This site asks a binder to cover a strip of exposed hydrophobic side chains on a β-sheet while also satisfying the amides and charges around it. Burying the strip helps only if those polar neighbours find partners or stay in water. The target was the T9SS C-terminal target domain-containing protein from Chryseotalea sanaruensis, possibly just one domain of it.

Target sequence: MTNARSLQITPDCDQFNVKVTVDQNNKVVLEVTGLKGKQLLHLVGNKGFAKQNISEEELNNLGKGSYVLIVIDQKGSENFCQKHVDFTIN

Starting 93-residue minibinder: PSIEEIAEELIKLLKELDEAVEKYGSDSKEAKKAREKLFKAIEEVVKRPESIGDEIMRELKRRVRKRGLILENVPLVEVVYQRKRRERNAALQ

Computed backbone of the complex, before any changes:
Amino acid sequence: MTNARSLQITPDCDQFNVKVTVDQNNKVVLEVTGLKGKQLLHLVGNKGFAKQNISEEELNNLGKGSYVLIVIDQKGSENFCQKHVDFTIN
Amino acid sequence: PSIEEIAEELIKLLKELDEAVEKYGSDSKEAKKAREKLFKAIEEVVKRPESIGDEIMRELKRRVRKRGLILENVPLVEVVYQRKRRERNAALQ
């Protein structure tokens, strides 16, 4: 007989969806659905470039390169969902 | 160092990065230094065999979940690890 009261249930992330598109003018369009908590955005690029808490305005001022946008729905201390989306600015 | 020790070092560095960003801002000298230390530690993980590096990442996440830690930059570690792993693999061709 074992009681593991400290264990946390993995959050349901099925409704959390992220789409990133880059149009012909290099405008980055971020579409997030199913967000339930705090949205966090982190960006990783080439040569050690990284920025935490990047804004959507900053996404539209990026130089040429390959990037990964990390989109997080933070619903609580142990309760979050995440998606990683690759995109390129030419 | 063991998988467990490396996971604990990554947790320490993640806490330092979260604190630096909170106190001084993401673009501060302090946050940049904390991020560089973290990335250097991730690079050391990438030098290990891929199965070991992957196990370190799993152990990191297991410890974070078990202790209920709020570390906003765990996803950053995952992305940077995979990106550096790809870069290393491409360089060996």
């Amino acid at each position: 007989m074992t009681n593991a009261r400290s264990l946390q249930i993995t959050p349901d992330c099925d409704q959390f969806n992220v789409k990133v598109t880059v149009d012909q003018n290099n405008k980055v369009v971020l579409e997030v659905t199913g967000l339930k908590g705090k949205q966090l955005l982190h960006l990783v690029g080439n040569k050690g470039f990284a920025k935490q808490n990047i804004s959507e305005e900053e996404l539209n001022n990026l130089g040429k390169g390959s990037y990964v946008l990390i989109v997080i729905d933070q619903k609580g201390s142990e309760n979050f969902c995440q998606k990683h989306v690759d995109f390129t600015i030419n | 160092p063991s998988i467990e020790e490396i996971a604990e070092e990554l947790i320490k560095l993640l806490k330092e990065l979260d604190e630096a960003v909170e106190k001084y801002g993401s673009d501060s000298k302090e946050a940049k230094k904390a991020r560089e230390k973290l990335f250097k530690a991730i690079e050391e993980v990438v030098k290990r065999p891929e199965s070991i590096g992957d196990e370190i990442m799993r152990e990191l996440k297991r410890r974070v979940r078990k202790r209920g830690l709020i570390l906003e930059n765990v996803p950053l570690v995952e992305v940077v690890y995979q990106r550096k792993r790809r870069e290393r693999n491409a360089a060996l061709q």

Every structure and binding outcome here was computed, and none was measured.

## Round 1: R65K and E78V

The R65K/E78V variant was predicted to lose affinity, so the starting design remained the current lead. Binder E78, on helix 4, had hydrogen-bonded to target Q82, while binder R65, on helix 3, only grazed target E78. Valine cannot make that hydrogen bond, a plausible cost, but the variant could not be placed reliably enough to check.

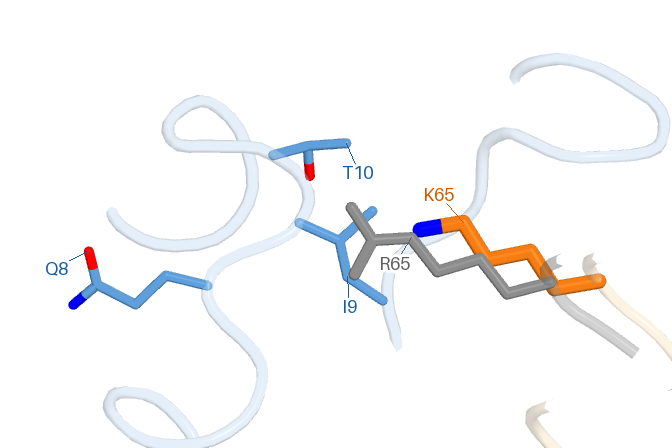
R65K is shown with target Q8, I9 and T10, with the old side chain gray, the new one orange and target residues blue. In every panel, a dashed line is a polar contact in that particular model; the discussion ignores those that don't recur across predictions.

## Round 2: E72R and R83Q

The predicted binding verdict on E72R with R83Q was steady, and neither was kept. Binder loop residue 72 retained its packing against target L40 and its backbone hydrogen bond to H42, although arginine brought positive charge near target K38. On helix 4, binder residue 83 lost its hydrogen bonds to target N46 and the G45 and S66 backbones. These contacts don't explain why so little changed.

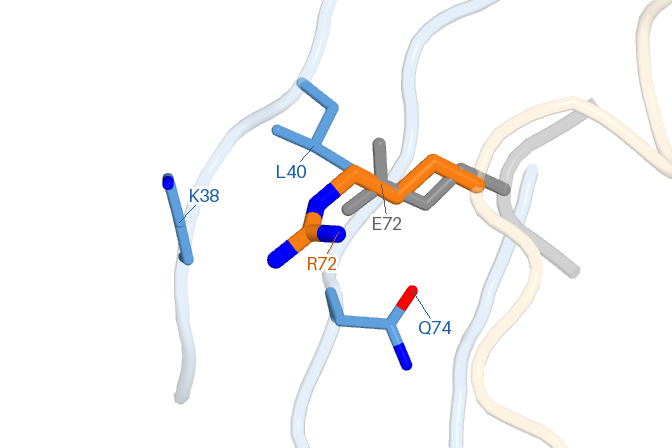
E72R is shown with target K38, L40 and Q74.

## Round 3: R35Q

As I read the prediction, R35Q was a gain for binding, and it became the current lead. Like the arginine, this helix 2 glutamine rested on target A50 and hydrogen-bonded to target Q52. Elsewhere, binder S26 gained a hydrogen bond to target K51 and packing against Q52, while binder F39 left target G48. Perhaps a shorter, neutral side chain let the binder settle better beside that lysine.

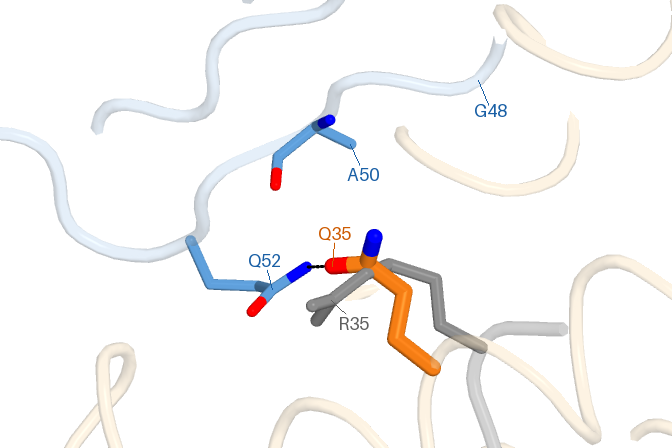
R35Q is shown with target G48, A50 and Q52.

## Round 4: S26K

The S26K variant was expected to keep roughly the current lead's affinity and was not adopted. The binder's loop serine had hydrogen-bonded to target K51 and the Q52 backbone. Lysine reached target N53 and formed a salt bridge with E58, but also sat near the positive K51, so attraction and repulsion may have cancelled.

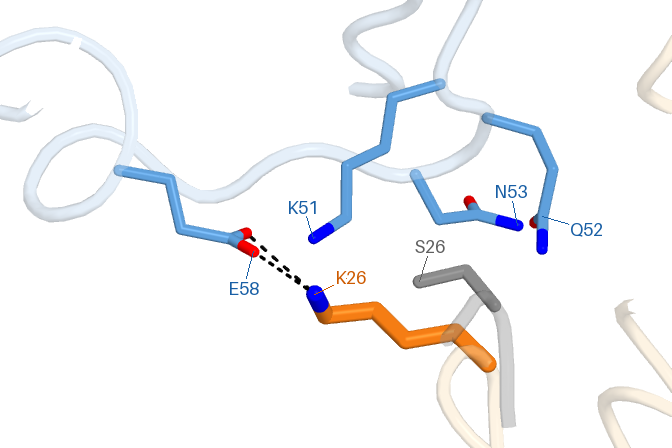
S26K is shown with target K51, Q52, N53 and E58.

## Round 5: L69V and P75G

For L69V with P75G, the computed verdict was worsened binding, and both were dropped. Binder P75, on helix 4, had nestled against target I72 and Q82, whereas glycine only skimmed the sheet. Binder loop residue 69 lost a faint touch on target S77. I suspect the proline's packing and rigidity mattered more, though neither mutation was tested alone.

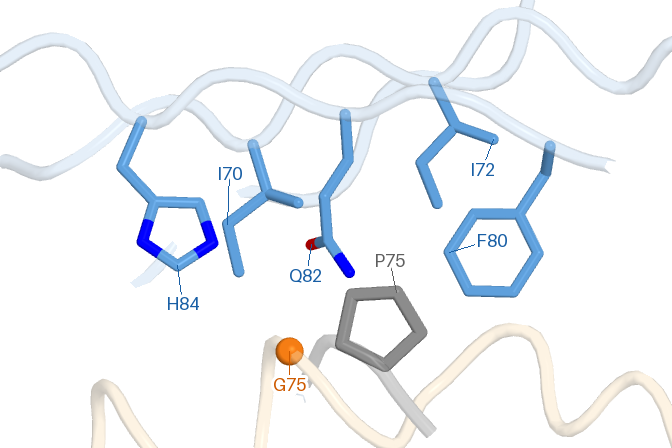
P75G is shown with target I70, I72, F80, Q82 and H84.

## Round 6: D27Y and L69G

I read D27Y with L69G as a large loss for predicted binding, so the lead stood. Binder loop residue 27 traded its salt bridge with target K51 for packing on K51 and E58 and a hydrogen bond to E58. Binder S26 and Q35 also lost hydrogen bonds, and G69 made no lasting contact. The missing charge pair or a floppier loop could have been responsible.

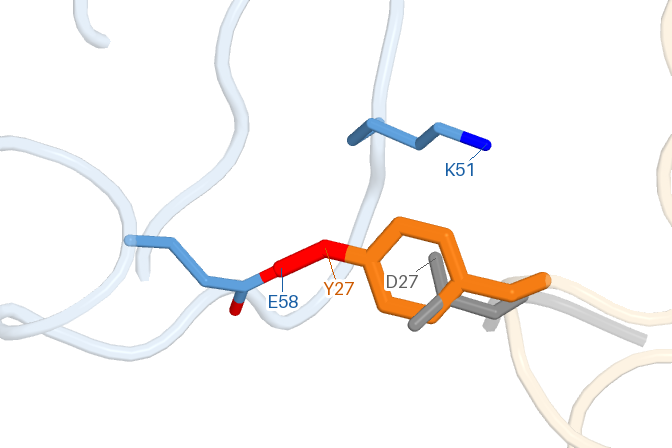
D27Y is shown with target K51 and E58.

## Round 7: L17G, D27L and L69M

The L17G/D27L/L69M variant was predicted to lose a great deal of affinity and was discarded. Binder L17 had leaned on target Q52, binder D27 had paired with target K51, and binder L69 had brushed target S77. No dependable complex emerged, but leucine cannot form a salt bridge, and glycine may have destabilized helix 1.

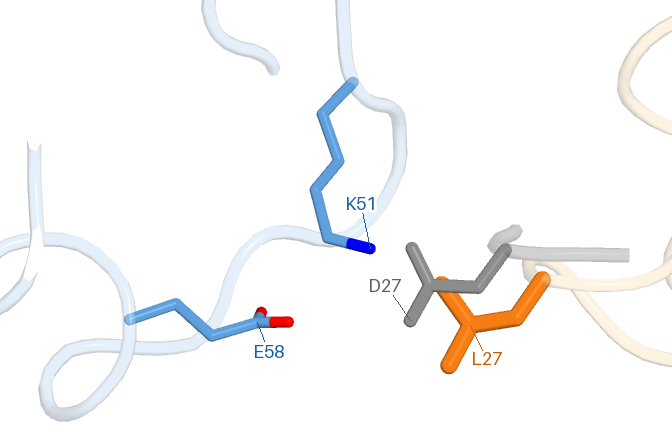
D27L is shown with target K51 and E58, with the variant laid onto the earlier design's pose.

## Round 8: S26Y and Q35F

The verdict on S26Y with Q35F was much worse modelled binding, and neither was retained. Both rings lay against target Q52, but the hydrogen bonds of the serine and glutamine disappeared, as did binder D27's salt bridge to target K51. This polar edge seemed to suit hydrogen-bonding partners better than aromatic bulk.

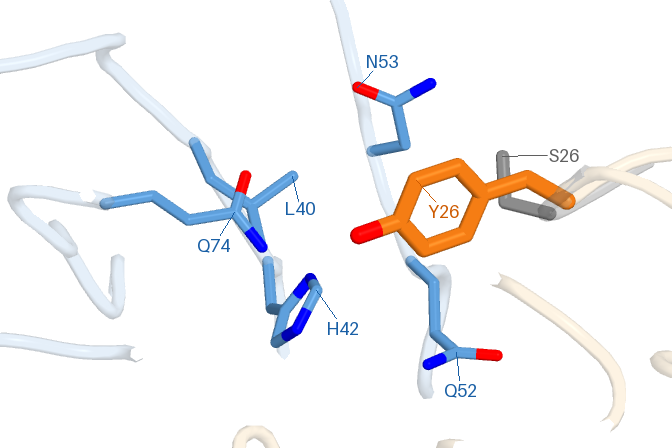
S26Y is shown with target L40, H42, Q52, N53 and Q74, with the old binder laid onto the new pose.

## Round 9: F39D

The way I saw it, F39D was a large predicted loss for binding, and the lead was unchanged. The helix 2 phenylalanine had covered target A50, while aspartate scarcely reached target G48. Binder L17, S26 and Q35 also lost interactions with target Q52. A small charged group probably could neither shield this nonpolar spot nor support the neighbouring contacts.

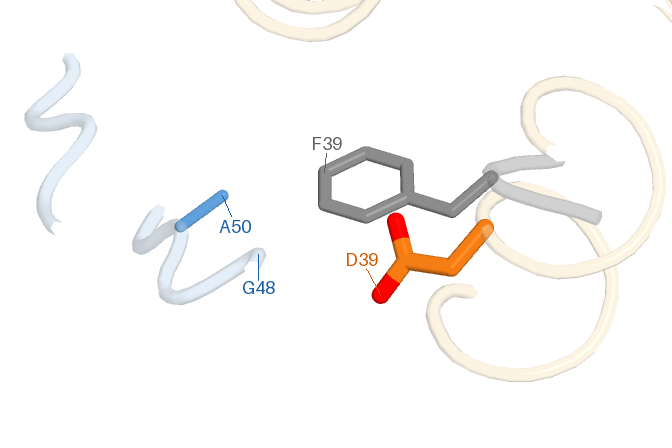
F39D is shown with target G48 and A50.

## Round 10: G68L and L76A

The G68L/L76A variant was expected to lose affinity heavily and was set aside. Binder L76, on helix 4, had pressed against target Q52, and binder G68 had lightly touched target S77. Without a trustworthy pose, I could only guess that alanine left a gap or leucine strained the loop at 68.

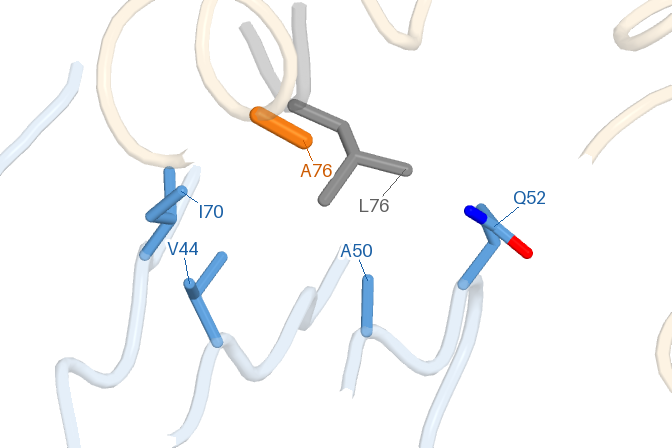
L76A is shown with target V44, A50, Q52 and I70.

## Round 11: V79Y and Q82K

For V79Y with Q82K, the predicted verdict was improved binding, and both entered the current lead. On helix 4, binder Y79 met the same target residues as valine had: V44, V68, I70 and H84. Binder residue 82 made no persistent contact before or after, while binder K61 and V64 picked up contacts with target E78 and S77, respectively. The larger ring plausibly covered the hydrophobic strip better, although its contribution was not isolated.

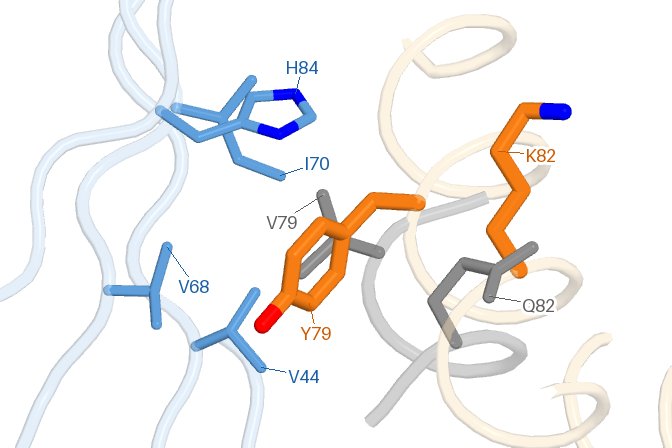
V79Y and Q82K are shown with target V44, V68, I70 and H84.

## Round 12: V21I, S26E and E72Q

To my eye, V21I, S26E and E72Q together were a large loss for computed binding, and none was kept. Binder V21 had contacted target Q52, binder S26 had lain against target K51 and Q52, and binder E72 had formed a salt bridge with target K38. The variant's placement was too uncertain to identify a cause. Losing the acid at 72 was an incomplete explanation, since round 2 had tolerated arginine there in an earlier design.

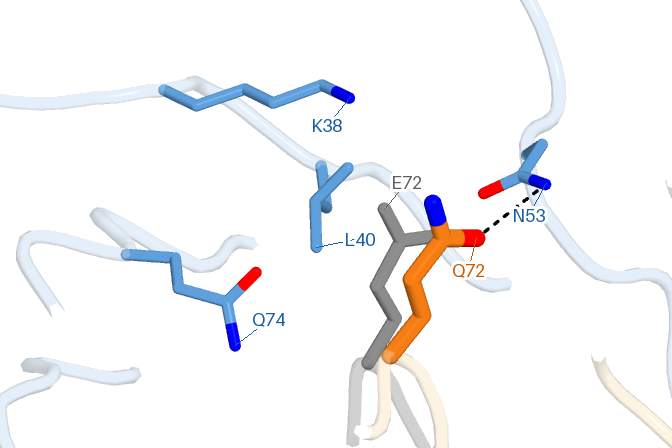
E72Q is shown with target K38, L40, N53 and Q74.

## Round 13: R65E, L69K and L71F

The R65E/L69K/L71F variant was predicted to lose affinity, leaving the lead in place. Binder E65 still met target E78, but now as acid against acid. Backbone hydrogen bonds from binder residues 64 and 69 to target S77 vanished, and binder residue 71 lost its slight contact with target Q74. Repulsion may have loosened the hold on this target loop.

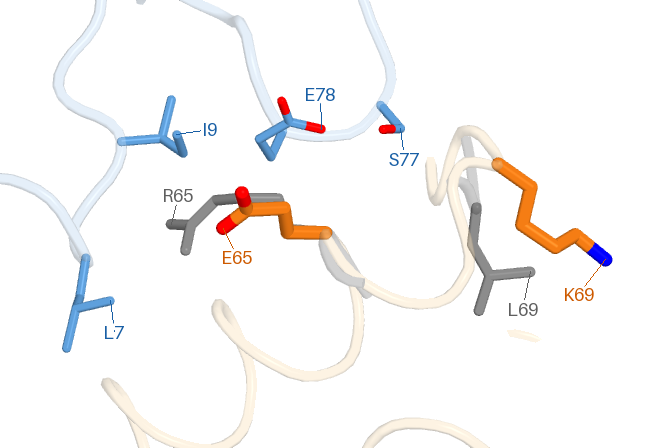
R65E and L69K are shown with target L7, I9, S77 and E78.

## Round 14: G68L and E78F

The computed verdict on G68L with E78F was far worse binding, and both were rejected. Binder residue 68 still only grazed target S77, while binder F78 lost the hydrogen bond to target Q82 and found no replacement. Both positions had figured in earlier predicted losses, always alongside another mutation, so either could have been responsible.

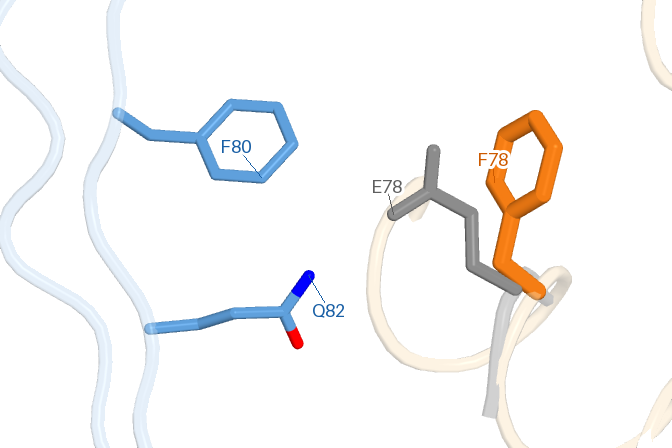
Binder E78F is shown with target F80 and Q82.

## Round 15: V64I and K84M

I took V64I with K84M as a gain for predicted binding, and the pair joined the current lead. On helix 3, binder I64 kept valine's backbone hydrogen bond to target S77 and its packing against target E78. Binder residue 84, on helix 4, stayed off the interface. The unchanged contacts left the gain unexplained.

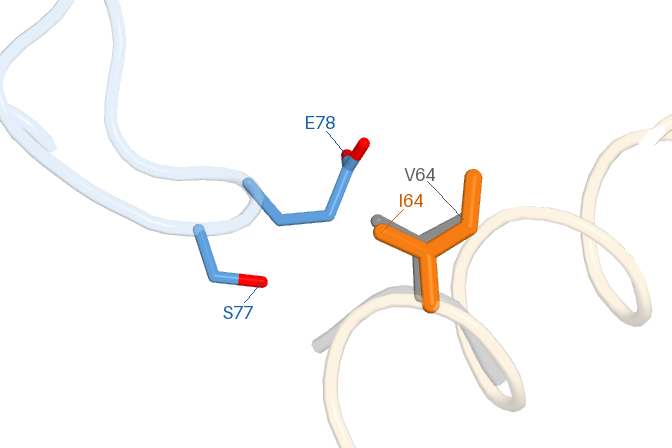
V64I is shown with target S77 and E78.

## Round 16: L14I, K33E and E55K

The L14I/K33E/E55K variant was predicted to gain affinity and became the current lead. These binder positions, on helices 1, 2 and 3 respectively, made no sustained target contact before or after. Internal packing or charge balance may have improved, but the interface offered no explanation.

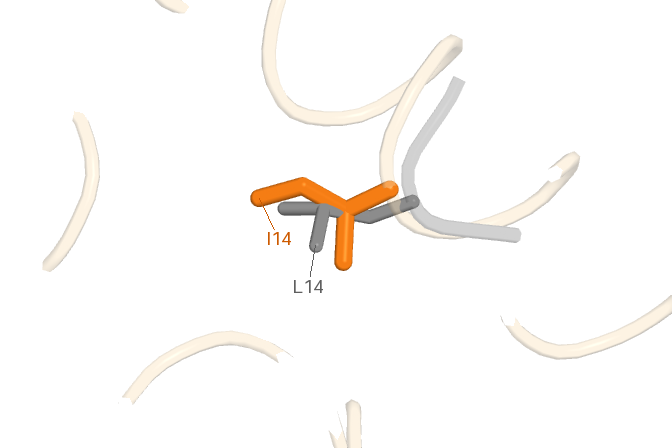
L14I is shown with no target residue close enough to draw.

## What the predictions favored

The best design combined R35Q, V79Y, Q82K, V64I, K84M, L14I, K33E and E55K. It had a confidently modelled interface and was predicted to bind far better than the start.

Final sequence: PSIEEIAEELIKLIKELDEAVEKYGSDSKEAKEAQEKLFKAIEEVVKRPESIGDKIMRELKRRIRKRGLILENVPLVEYVYKRMRRERNAALQ

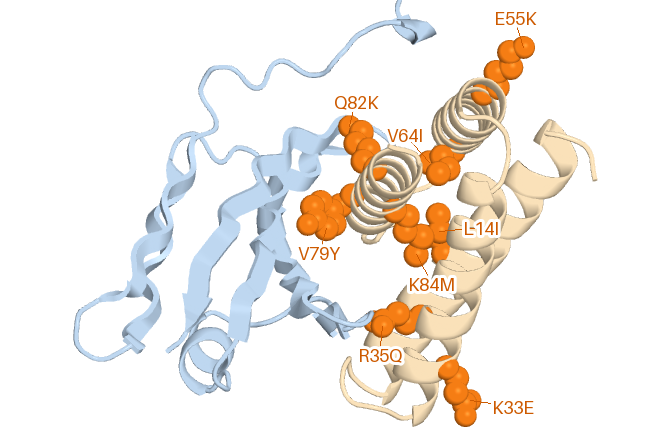
The whole final complex is shown with the target pale blue, the binder pale orange and side chains that differ from the start as orange spheres.

Over the sheet, the predictions favored hydrophobic cover: binder Y79 on target V44, V68, I70 and H84, binder P75 on target I72 and F80, and binder F39 on target A50. Around target K51 and Q52, they favored the binder's polar S26, acidic D27 and neutral amide Q35, backed by nonpolar L17, V21 and L76. Binder K61, I64, R65, L69 and I70 held the target's S77 and E78 loop through positive charge, packing and backbone hydrogen bonds. Binder E72 paired with target K38, and binder E78 hydrogen-bonded to target Q82.

The clearest predicted preferences, coming from single mutations, were glutamine over arginine at binder position 35 and phenylalanine over aspartate at 39. More tentatively, the combined mutations argued against aromatics at binder positions 26 and 35, an acid at 65, leucine at 68, shrinking 75 or 76, and replacing the acids at 27 or 78 with hydrophobic side chains.